An aspartate in a loop near the N-terminus stands out at this site on the CASTOR ACT domain-containing protein from Intestinibaculum porci. Around it lie further loops, strands and one face of a helix. The binder is an antibody Fv. All structures and binding effects described here are computed, and none has been measured.

Target sequence: MNINLIPDLMSVSTIADPSEVDFSQPYTFLSVSKENMTLICPMDYTPEHTILREDGWKGFKFADTLYTCNAGALSTISSVLDEAGIPIIMTSDVNMDYIFLKEEHFTKALYTLEQNGCKITNEMGDTTA

Starting Fv: VH: EVQLVESGGGLVQPGGSLRLSCAASGFTSSSPYLHWVRQAPGKGLEWVGLIYTRSGRTIYDPKFQDRATISADNSKNTAYLQMNSLRAEDTAVYYCARDFGLFIAYWGQGTLVTVSS VL: DIQMTQSPSSLSASVGDRVTITCRASRDIDGNLNWYQQKPGKAPKVLIYYAFFSVEGVPSRFSGSGSGTDYTLTISSLQPEDFATYYCLQDLGGRATFGQGTKVEIK

This is the structural model for those sequences.
């Protein structure tokens, strides 16, 4: 099963003003609750004024589980990472599922995923060059 | 077919400047990272720096920090290396290379810069 | 700034030999290490990324190992096409450093 690395180093932040967010950038996710606005975006595009900011996140993307292979591809990936003690954030759009984790866990995550039959590639599928 | 093509090499006098270009073609996705790497004749690889092409943020090896400038023109799919105050030890083949987040995957064939009086 | 010490600087070996090349970083790089092969007159080509993982199409005789500061590239049974120069590259935190290189020559 192929999982694509998001090449951008990501930031997870809490913001007060969504008008500061550049939604023209790829990999921009905003969650709005009654109490918080949480932004996940490429690190260099994080608004200047944040309530909290945590840089050093890495992301993976993979196709919607209905079309990728066996049932529960996202469930499988989240389970193996959880069993390895790797904290994650998950989100989705209509076509893709996304997992974000701290850079400090990235080498272990790669190893864990590869040991469980997942192949990590870049956006170009670089293993064919 | 993906390609990176360096240009702008040649003979330069000590104290002079170089301005190299790296033109990209055939990529189906934009790379956020472009690296410059050099290699003096008969010597090892030496990393010069990178540009995060999405924002223009640059990172340099401290050895080059004061005299190198990496830039990009995303409308032309082209990156540039400017180096000033050249010395004989800057004689090298200069490579550009693209990194999509796992490793430096695609390399140009290099352009030779010779610094000699 | 992270310093990389690669050893040996050169070695002579015969076809079929097991070859090991090591890199030591000046601090823990947590597996952020790649191995490159370069043949004369050519651009480098990546073999191993994140210390352990082979790029597709790389022969299985190439493997990477290590942790912390110490990393190893192993060629289990040297082939004629493997005579080349090998470099490690660390890229923790975005700033990268190559090792000095190891030239593998025919004995």
């Amino acid at each position: 099963m192929n999982i694509n690395l998001i090449p951008d180093l990501m930031s997870v932040s809490t913001i007060a003003d969504p008008s500061e967010v550049d939604f023209s950038q790829p990999y921009t996710f905003l969650s709005v609750s009654k109490e918080n606005m949480t932004l996940i975006c490429p690190m260099d595009y994080t608004p200047e004024h944040t309530i909290l900011r945590e840089d050093g996140w890495k992301g993976f993307k993979f196709a919607d589980t209905l079309y990728t292979c066996n049932a529960g591809a996202l469930s499988t990936i989240s389970s193996v990472l959880d069993e390895a003690g790797i904290p994650i954030i998950m989100t989705s759009d209509v076509n893709m599922d996304y997992i974000f984790l701290k850079e400090e866990h990235f080498t272990k995550a790669l190893y864990t995923l590869e040991q469980n039959g997942c192949k990590i590639t870049n956006e170009m599928g670089d293993t064919t060059a | 077919e993906v390609q990176l093509v360096e240009s702008g090499g040649g003979l330069v006098q000590p104290g002079g400047s170089l301005r190299l270009s790296c033109a990209a073609s055939g990529f189906t996705s934009s790379s956020p990272y472009l690296h410059w790497v050099r290699q003096a004749p008969g010597k090892g690889l030496e990393w010069v720096g990178l540009i995060y092409t999405r924002s223009g943020r640059t990172i340099y090896d401290p050895k080059f920090q004061d005299r190198a400038t990496i830039s990009a023109d995303n409308s032309k799919n082209t990156a540039y290396l400017q180096m000033n105050s050249l010395r004989a030890e800057d004689t090298a083949v200069y490579y550009c290379a693209r990194d999509f987040g796992l490793f430096i995957a695609y390399w140009g064939q290099g352009t030779l810069v010779t610094v000699s009086s | 700034d992270i310093q990389m010490t690669q050893s040996p600087s050169s070695l002579s070996a015969s076809v079929g030999d097991r070859v090991t090349i090591t890199c030591r970083a000046s601090r823990d790089i947590d597996g952020n290490l790649n191995w490159y092969q370069q043949k004369p007159g050519k651009a480098p080509k990546v073999l191993i990324y994140y210390a352990f993982f082979s790029v597709e199409g790389v022969p299985s005789r190439f493997s990477g190992s290590g942790s912390g500061t110490d990393y190893t590239l192993t060629i289990s049974s040297l082939q004629p096409e493997d005579f080349a120069t090998y470099y490690c590259l660390q890229d923790l935190g975005g700033r990268a450093t190559f090792g000095q290189g190891t030239k593998v020559e025919i004995k």

H: and L: mark the binder's heavy and light chains, while unprefixed residues are the target's. Numbering runs sequentially along each chain rather than by an antibody convention. Each trial modifies the incumbent, the best design so far, and is compared with it.

## Trial 1: CDR-H3 and CDR-L2

H:Leu102Phe enlarges a residue touching Leu5, Thr121 and Asn122, while L:Tyr50Ile removes a ring lying against Phe106 and Leu110. The pair ranks lower. The pose shifts, with H:Phe102 meeting Leu5, Ile6, Pro7 and Phe106, and L:Ile50 trading Leu110 for Thr107. Lost contacts elsewhere, including H:Tyr52 packing on Asp8, may outweigh the gains.

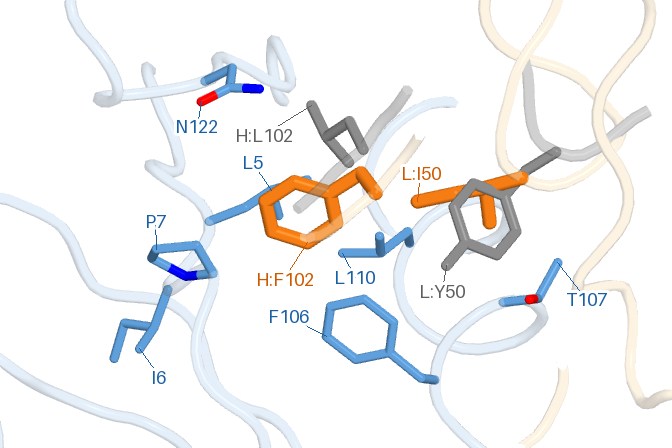
H:Leu102Phe and L:Tyr50Ile near Leu5, Pro7 and Phe106, with old side chains gray, new ones orange and target residues blue. Only one of the repeated predictions is pictured each time, with dashes for its possible hydrogen bonds; the discussion ignores those that don't recur across predictions.

## Trial 2: CDR-H2 and CDR-L2

H:Tyr52His and H:Ser55Lys replace hydrogen-bond partners of Asp8 and Asp44, respectively, and L:Tyr50Phe removes a hydroxyl beside Phe106 and Leu110. Together they are predicted to destabilize the complex greatly. No reliable pose emerges, so the cause stays open.

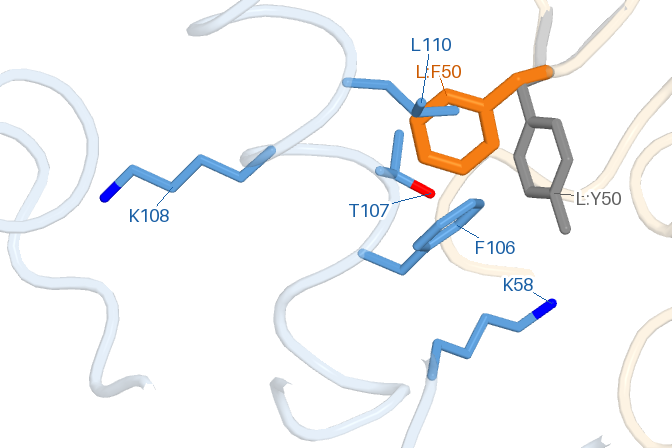
L:Tyr50Phe, overlaid on the earlier pose, near Lys58, Phe106 and Leu110.

## Trial 3: Two heavy-chain tyrosines

H:Tyr52Lys places a positive charge where the ring touches Asp8 and Asp44. H:Tyr106Ala removes a hydrogen bond to Asp126 and packing on Ala129. The variant ranks far lower and cannot be placed with confidence. Matching the aspartates' charge apparently does not make up for the two lost rings.

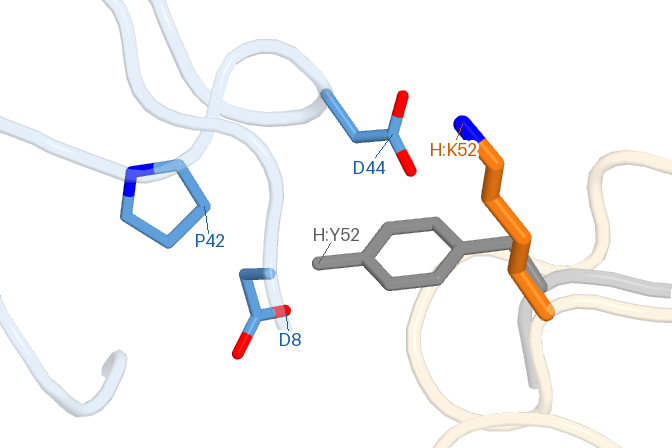
H:Tyr52Lys beside Asp8, Pro42 and Asp44.

## Trial 4: Across the interface

H:Ser55Gln lengthens a residue against Asp44 and Tyr45, H:Tyr106Met replaces the partner of Asp126, and L:Phe53Leu removes a ring touching Leu110, Tyr111 and Glu114. The combination is expected to hurt badly. With the pose uncertain, the three effects cannot be separated.

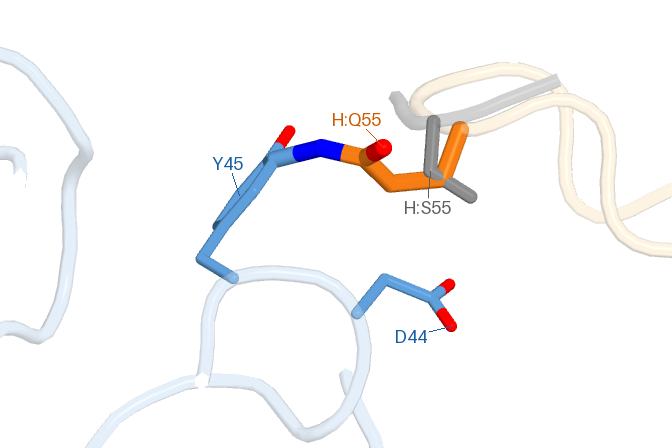
H:Ser55Gln beside Asp44 and Tyr45.

## Trial 5: CDR-H1 and CDR-H2

H:Ser29Asp changes a residue that only grazes Glu123 and Met124, and H:Arg57Thr removes a salt bridge to Asp44. The ranking hardly moves, and the incumbent stays. H:Asp29 makes no lasting contact, but H:Thr57 hydrogen-bonds to Asp44, suggesting that a neutral polar group can serve here.

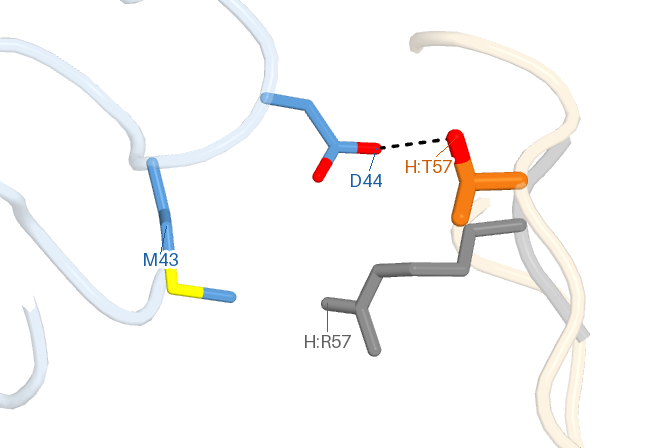
H:Arg57Thr next to Met43 and Asp44.

## Trial 6: CDR-H3 and CDR-L2

H:Phe103Asp alters a residue with no persistent target contact. L:Glu56Leu removes a salt bridge to Lys119 and a hydrogen bond to Thr127. Predicted affinity is about unchanged, and neither is kept. Neither new side chain engages the target, and the H:Tyr52 bond to Asp8 also goes. Gains elsewhere, including H:Pro32 against Asp8, may compensate.

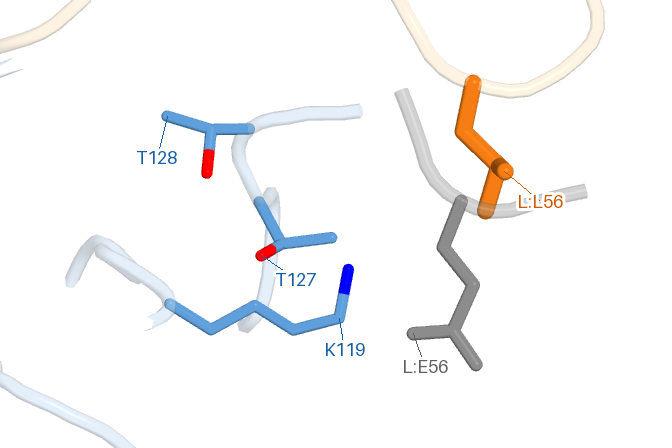
L:Glu56Leu near Lys119, Thr127 and Thr128.

## Trial 7: Charged side chains

H:Tyr52Arg replaces the hydrogen-bond partner of Asp8, and L:Glu56Asp shortens the acid that reaches Lys119 and Thr127. This pair is expected to reduce affinity. H:Arg52 forms a salt bridge with Asp44 but leaves Asp8, while L:Asp56 keeps only Thr127. Since trial 6 tolerates losing the Lys119 bridge, the arginine is the likelier cause, perhaps through crowding near H:Arg54 and H:Arg57.

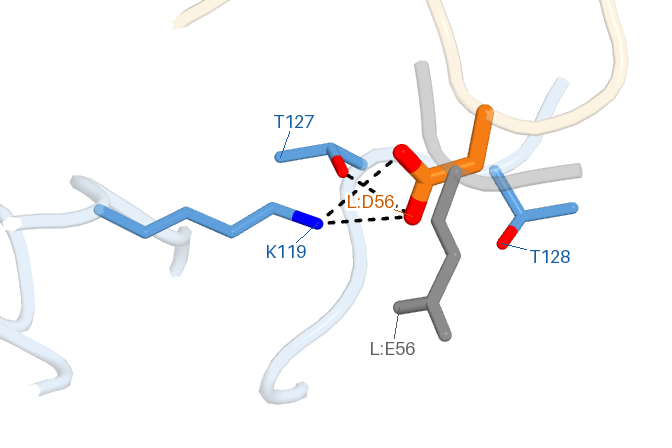
L:Glu56Asp near Lys119 and Thr127.

## Trial 8: CDR-H1 and CDR-H2

H:Tyr33Pro removes hydrogen bonds to the backbone of Pro7 and Leu9. H:Arg54Leu replaces a residue that pairs with Asp8 and rests on Pro26 and Tyr45. The result ranks far lower, with no dependable pose. Neither new side chain can hydrogen-bond, plausibly leaving the Asp8 loop without partners.

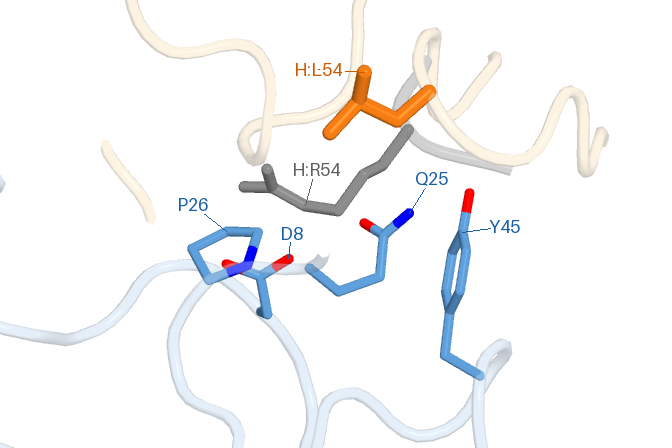
H:Arg54Leu, overlaid on the earlier pose, near Asp8, Pro26 and Tyr45.

## Trial 9: Exchanging rings

H:Tyr52His puts a smaller ring at the Asp8 contact, and H:Tyr106Trp a larger one at the Asp126 contact. A large destabilization is predicted, and the pose is unresolved. Histidine appears in trial 2 with the same result, though it is never tested alone.

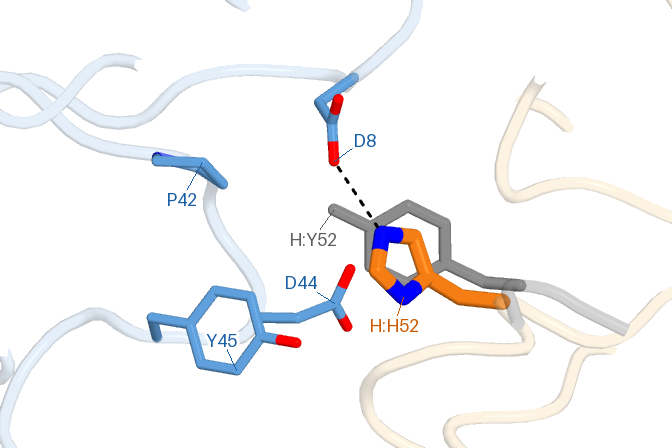
H:Tyr52His among Asp8, Asp44 and Tyr45.

## Trial 10: Two glycines

H:Gly101Trp adds bulk where CDR-H3 only brushes Leu5, Pro7 and Lys58. L:Gly94Asn changes a CDR-L3 residue without a stable contact. The pair is predicted to stabilize the complex and becomes the incumbent.

H:Trp101 packs against Leu5, Ile120, Thr121 and Asn122, and L:Asn94 reaches Leu9. As the pose shifts, H:Leu102 moves onto Pro7, Asp8 and Leu9, and H:Tyr106 releases Asp126. Covering more hydrophobic surface probably helps, although the credit cannot be divided.

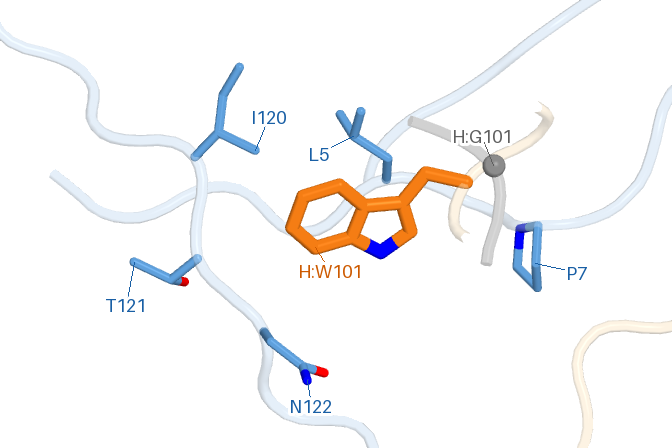
H:Gly101Trp against Leu5, Ile120, Thr121 and Asn122.

## Trial 11: Three small residues

H:Pro32Tyr replaces a contact with Pro7, H:Ser55Asn a partner of Asp44 and Tyr45, and L:Gly31Trp a glycine whose backbone bonds to Thr107. The variant ranks much lower and has no trustworthy pose. All three substitutions enlarge residues already touching the target, so crowding is plausible.

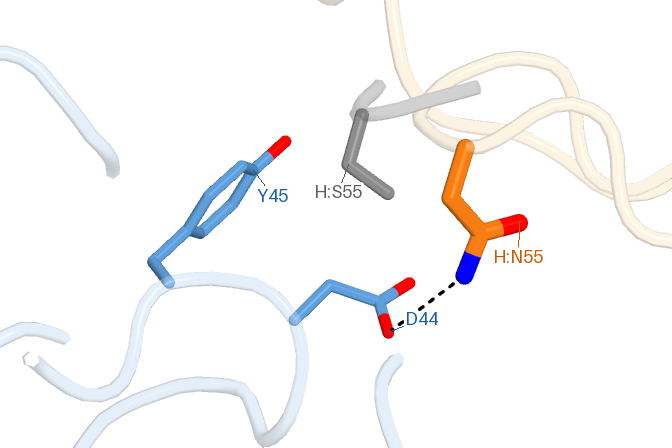
H:Ser55Asn beside Asp44 and Tyr45.

## Trial 12: Facing the helix

L:Asp30Tyr replaces an acid that touches Glu104 and bonds through its backbone to Thr107. L:Ala51Val enlarges a residue with no regular contact. They are expected to enhance affinity, and both are carried forward. L:Tyr30 lies against Glu104 without that backbone bond, and L:Val51 reaches Thr107. Relief of charge repulsion, added packing or both could explain the gain.

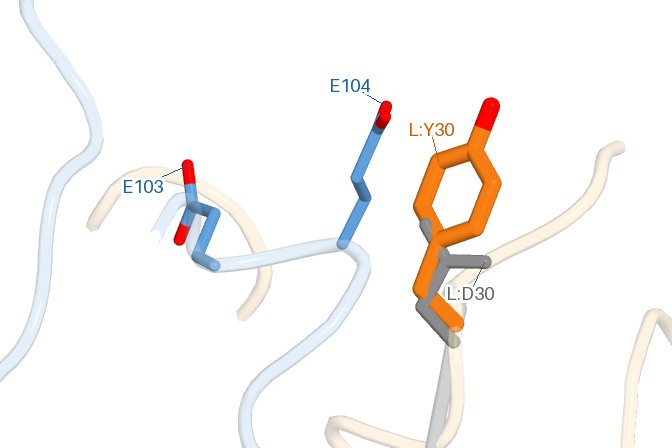
L:Asp30Tyr beside Glu103 and Glu104.

## Trial 13: Conservative exchanges

H:Arg54Lys keeps the charge facing Asp8, while H:Leu102Val shortens a residue touching Pro7, Asp8, Leu9 and Lys58. The pair is expected to hurt severely. H:Lys54 retains the salt bridge but loses Pro26, H:Val102 merely skims Ile6 and Pro7, and L:Asn32 loses its hydrogen bond to Lys58. Preserving chemical class seems insufficient when packing is lost.

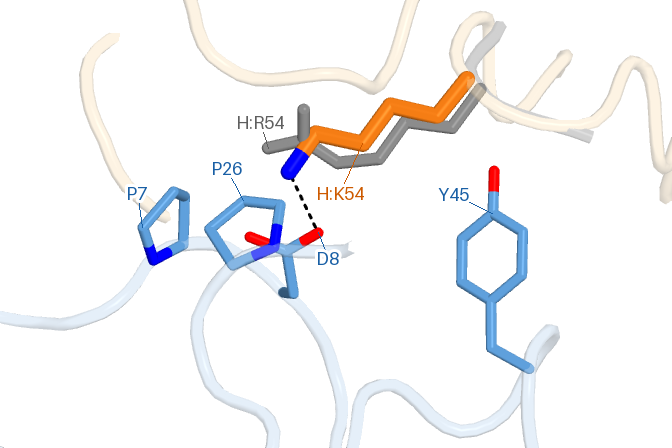
H:Arg54Lys near Asp8, Pro26 and Tyr45.

## Trial 14: Both chains

H:Leu34Met and H:Tyr106Thr alter residues that make no sustained target contact in the incumbent. L:Phe52Tyr adds a hydroxyl to a ring against Thr107 and Tyr111. The variant ranks higher and becomes the incumbent. L:Tyr52 keeps the same partners, H:Thr106 only grazes Ala129, and H:Met34 stays off the target. These contacts do not explain the improvement.

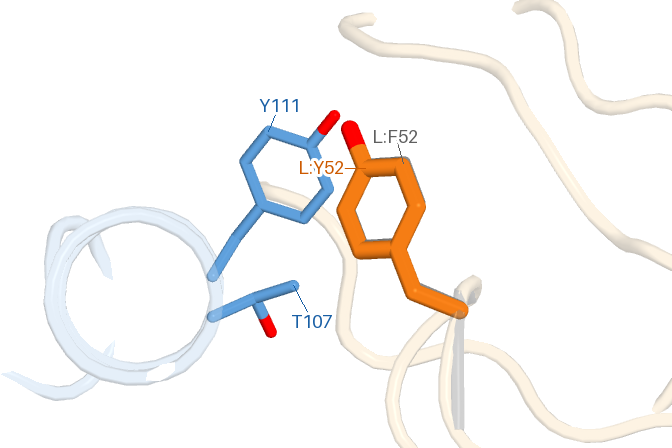
L:Phe52Tyr against Thr107 and Tyr111.

## Trial 15: Flexible side chains

H:Trp101Met replaces the ring covering Leu5 and Ile120, which also bonds to the Leu5 backbone. L:Tyr50Gln replaces a ring that touches Phe106 and Leu110 and now hydrogen-bonds to Lys58. The ranking is essentially level, so the incumbent stays. H:Met101 preserves the packing without the hydrogen bond, and L:Gln50 keeps both helix contacts while bonding to Thr107 instead. Surface coverage may matter more here than aromaticity.

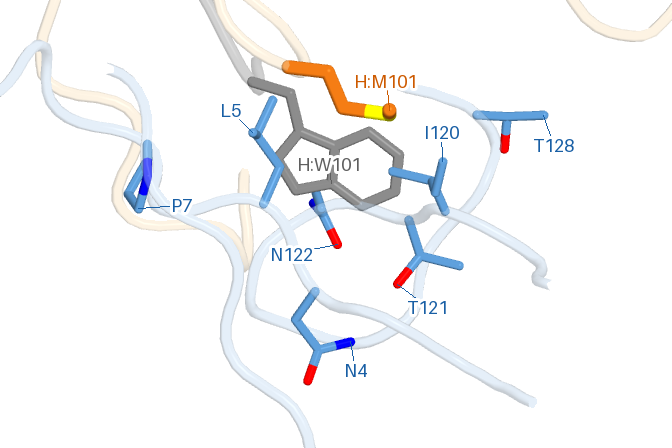
H:Trp101Met against Leu5, Ile120, Thr121 and Asn122.

## Trial 16: Smaller side chains

H:Tyr52Ser removes the ring contacting Asp8, Asp44 and Tyr45, and L:Val55Ala trims a marginal contact with Ala129. No appreciable change in affinity is predicted, and neither is kept. H:Ser52 hydrogen-bonds to Asp44, and H:Arg54 gains a salt bridge to it. The ring therefore seems dispensable in this background, perhaps because a small hydroxyl lets its neighbours rearrange.

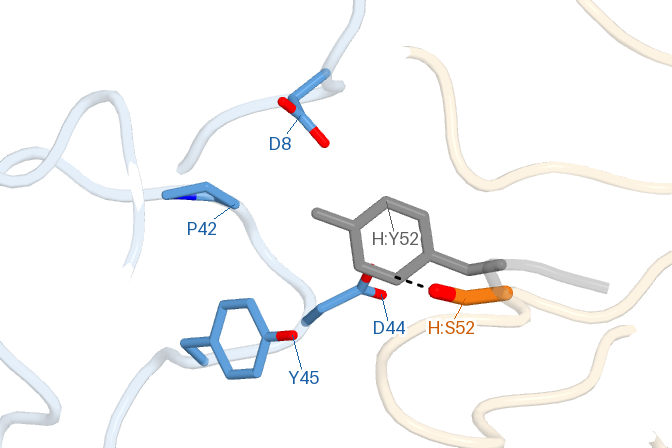
H:Tyr52Ser near Asp8, Asp44 and Tyr45.

## What the target asks for

The best design comes from trial 14. It ranks far above the start, with a confidently predicted interface, and carries H:Leu34Met, H:Gly101Trp, H:Tyr106Thr, L:Asp30Tyr, L:Ala51Val, L:Phe52Tyr and L:Gly94Asn.

Final Fv: VH: EVQLVESGGGLVQPGGSLRLSCAASGFTSSSPYMHWVRQAPGKGLEWVGLIYTRSGRTIYDPKFQDRATISADNSKNTAYLQMNSLRAEDTAVYYCARDFWLFIATWGQGTLVTVSS VL: DIQMTQSPSSLSASVGDRVTITCRASRDIYGNLNWYQQKPGKAPKVLIYYVYFSVEGVPSRFSGSGSGTDYTLTISSLQPEDFATYYCLQDLGNRATFGQGTKVEIK

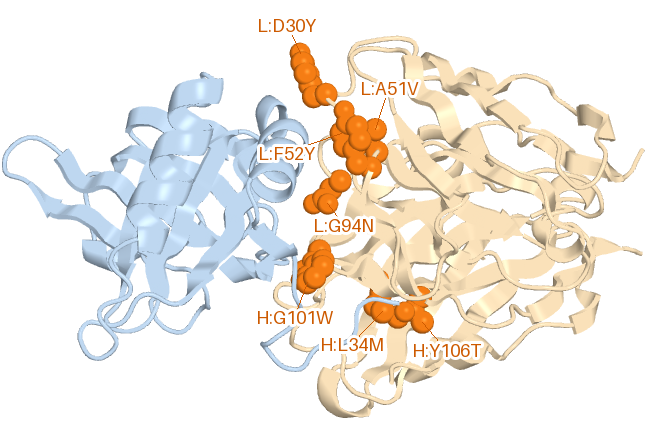
The final complex, with the target pale blue, the binder pale orange and side chains that differ from the start as orange spheres.

Because substitutions come in groups, preferences at single positions remain inferences. Around Asp8, Asp44 and Tyr45, the predictions favor H:Arg54 for charge and packing, a small H:Ser55, and tyrosine or serine at H:52. H:57 tolerates arginine or threonine. Along the Asp8 loop, H:Tyr33 and L:Asn94 meet Leu9, and H:Leu102 supplies mid-sized hydrophobic packing. The Leu5 and Ile120 patch suits a large hydrophobic residue at H:101, either tryptophan or methionine.

On the helix, the predictions favor uncharged packing from L:Tyr30, L:Val51, L:Tyr52 and L:Phe53, with tyrosine or glutamine at L:50 to combine packing and hydrogen bonding. The contacts with Lys119 and Asp126 appear expendable.

The predictions argue against histidine, lysine or arginine at H:52, enlarging H:Ser55, and replacing H:Arg54 or H:Leu102. An acid facing Glu104 is probably best avoided too. Added bulk appears most useful where the interface leaves room, and risky where a small residue already fits.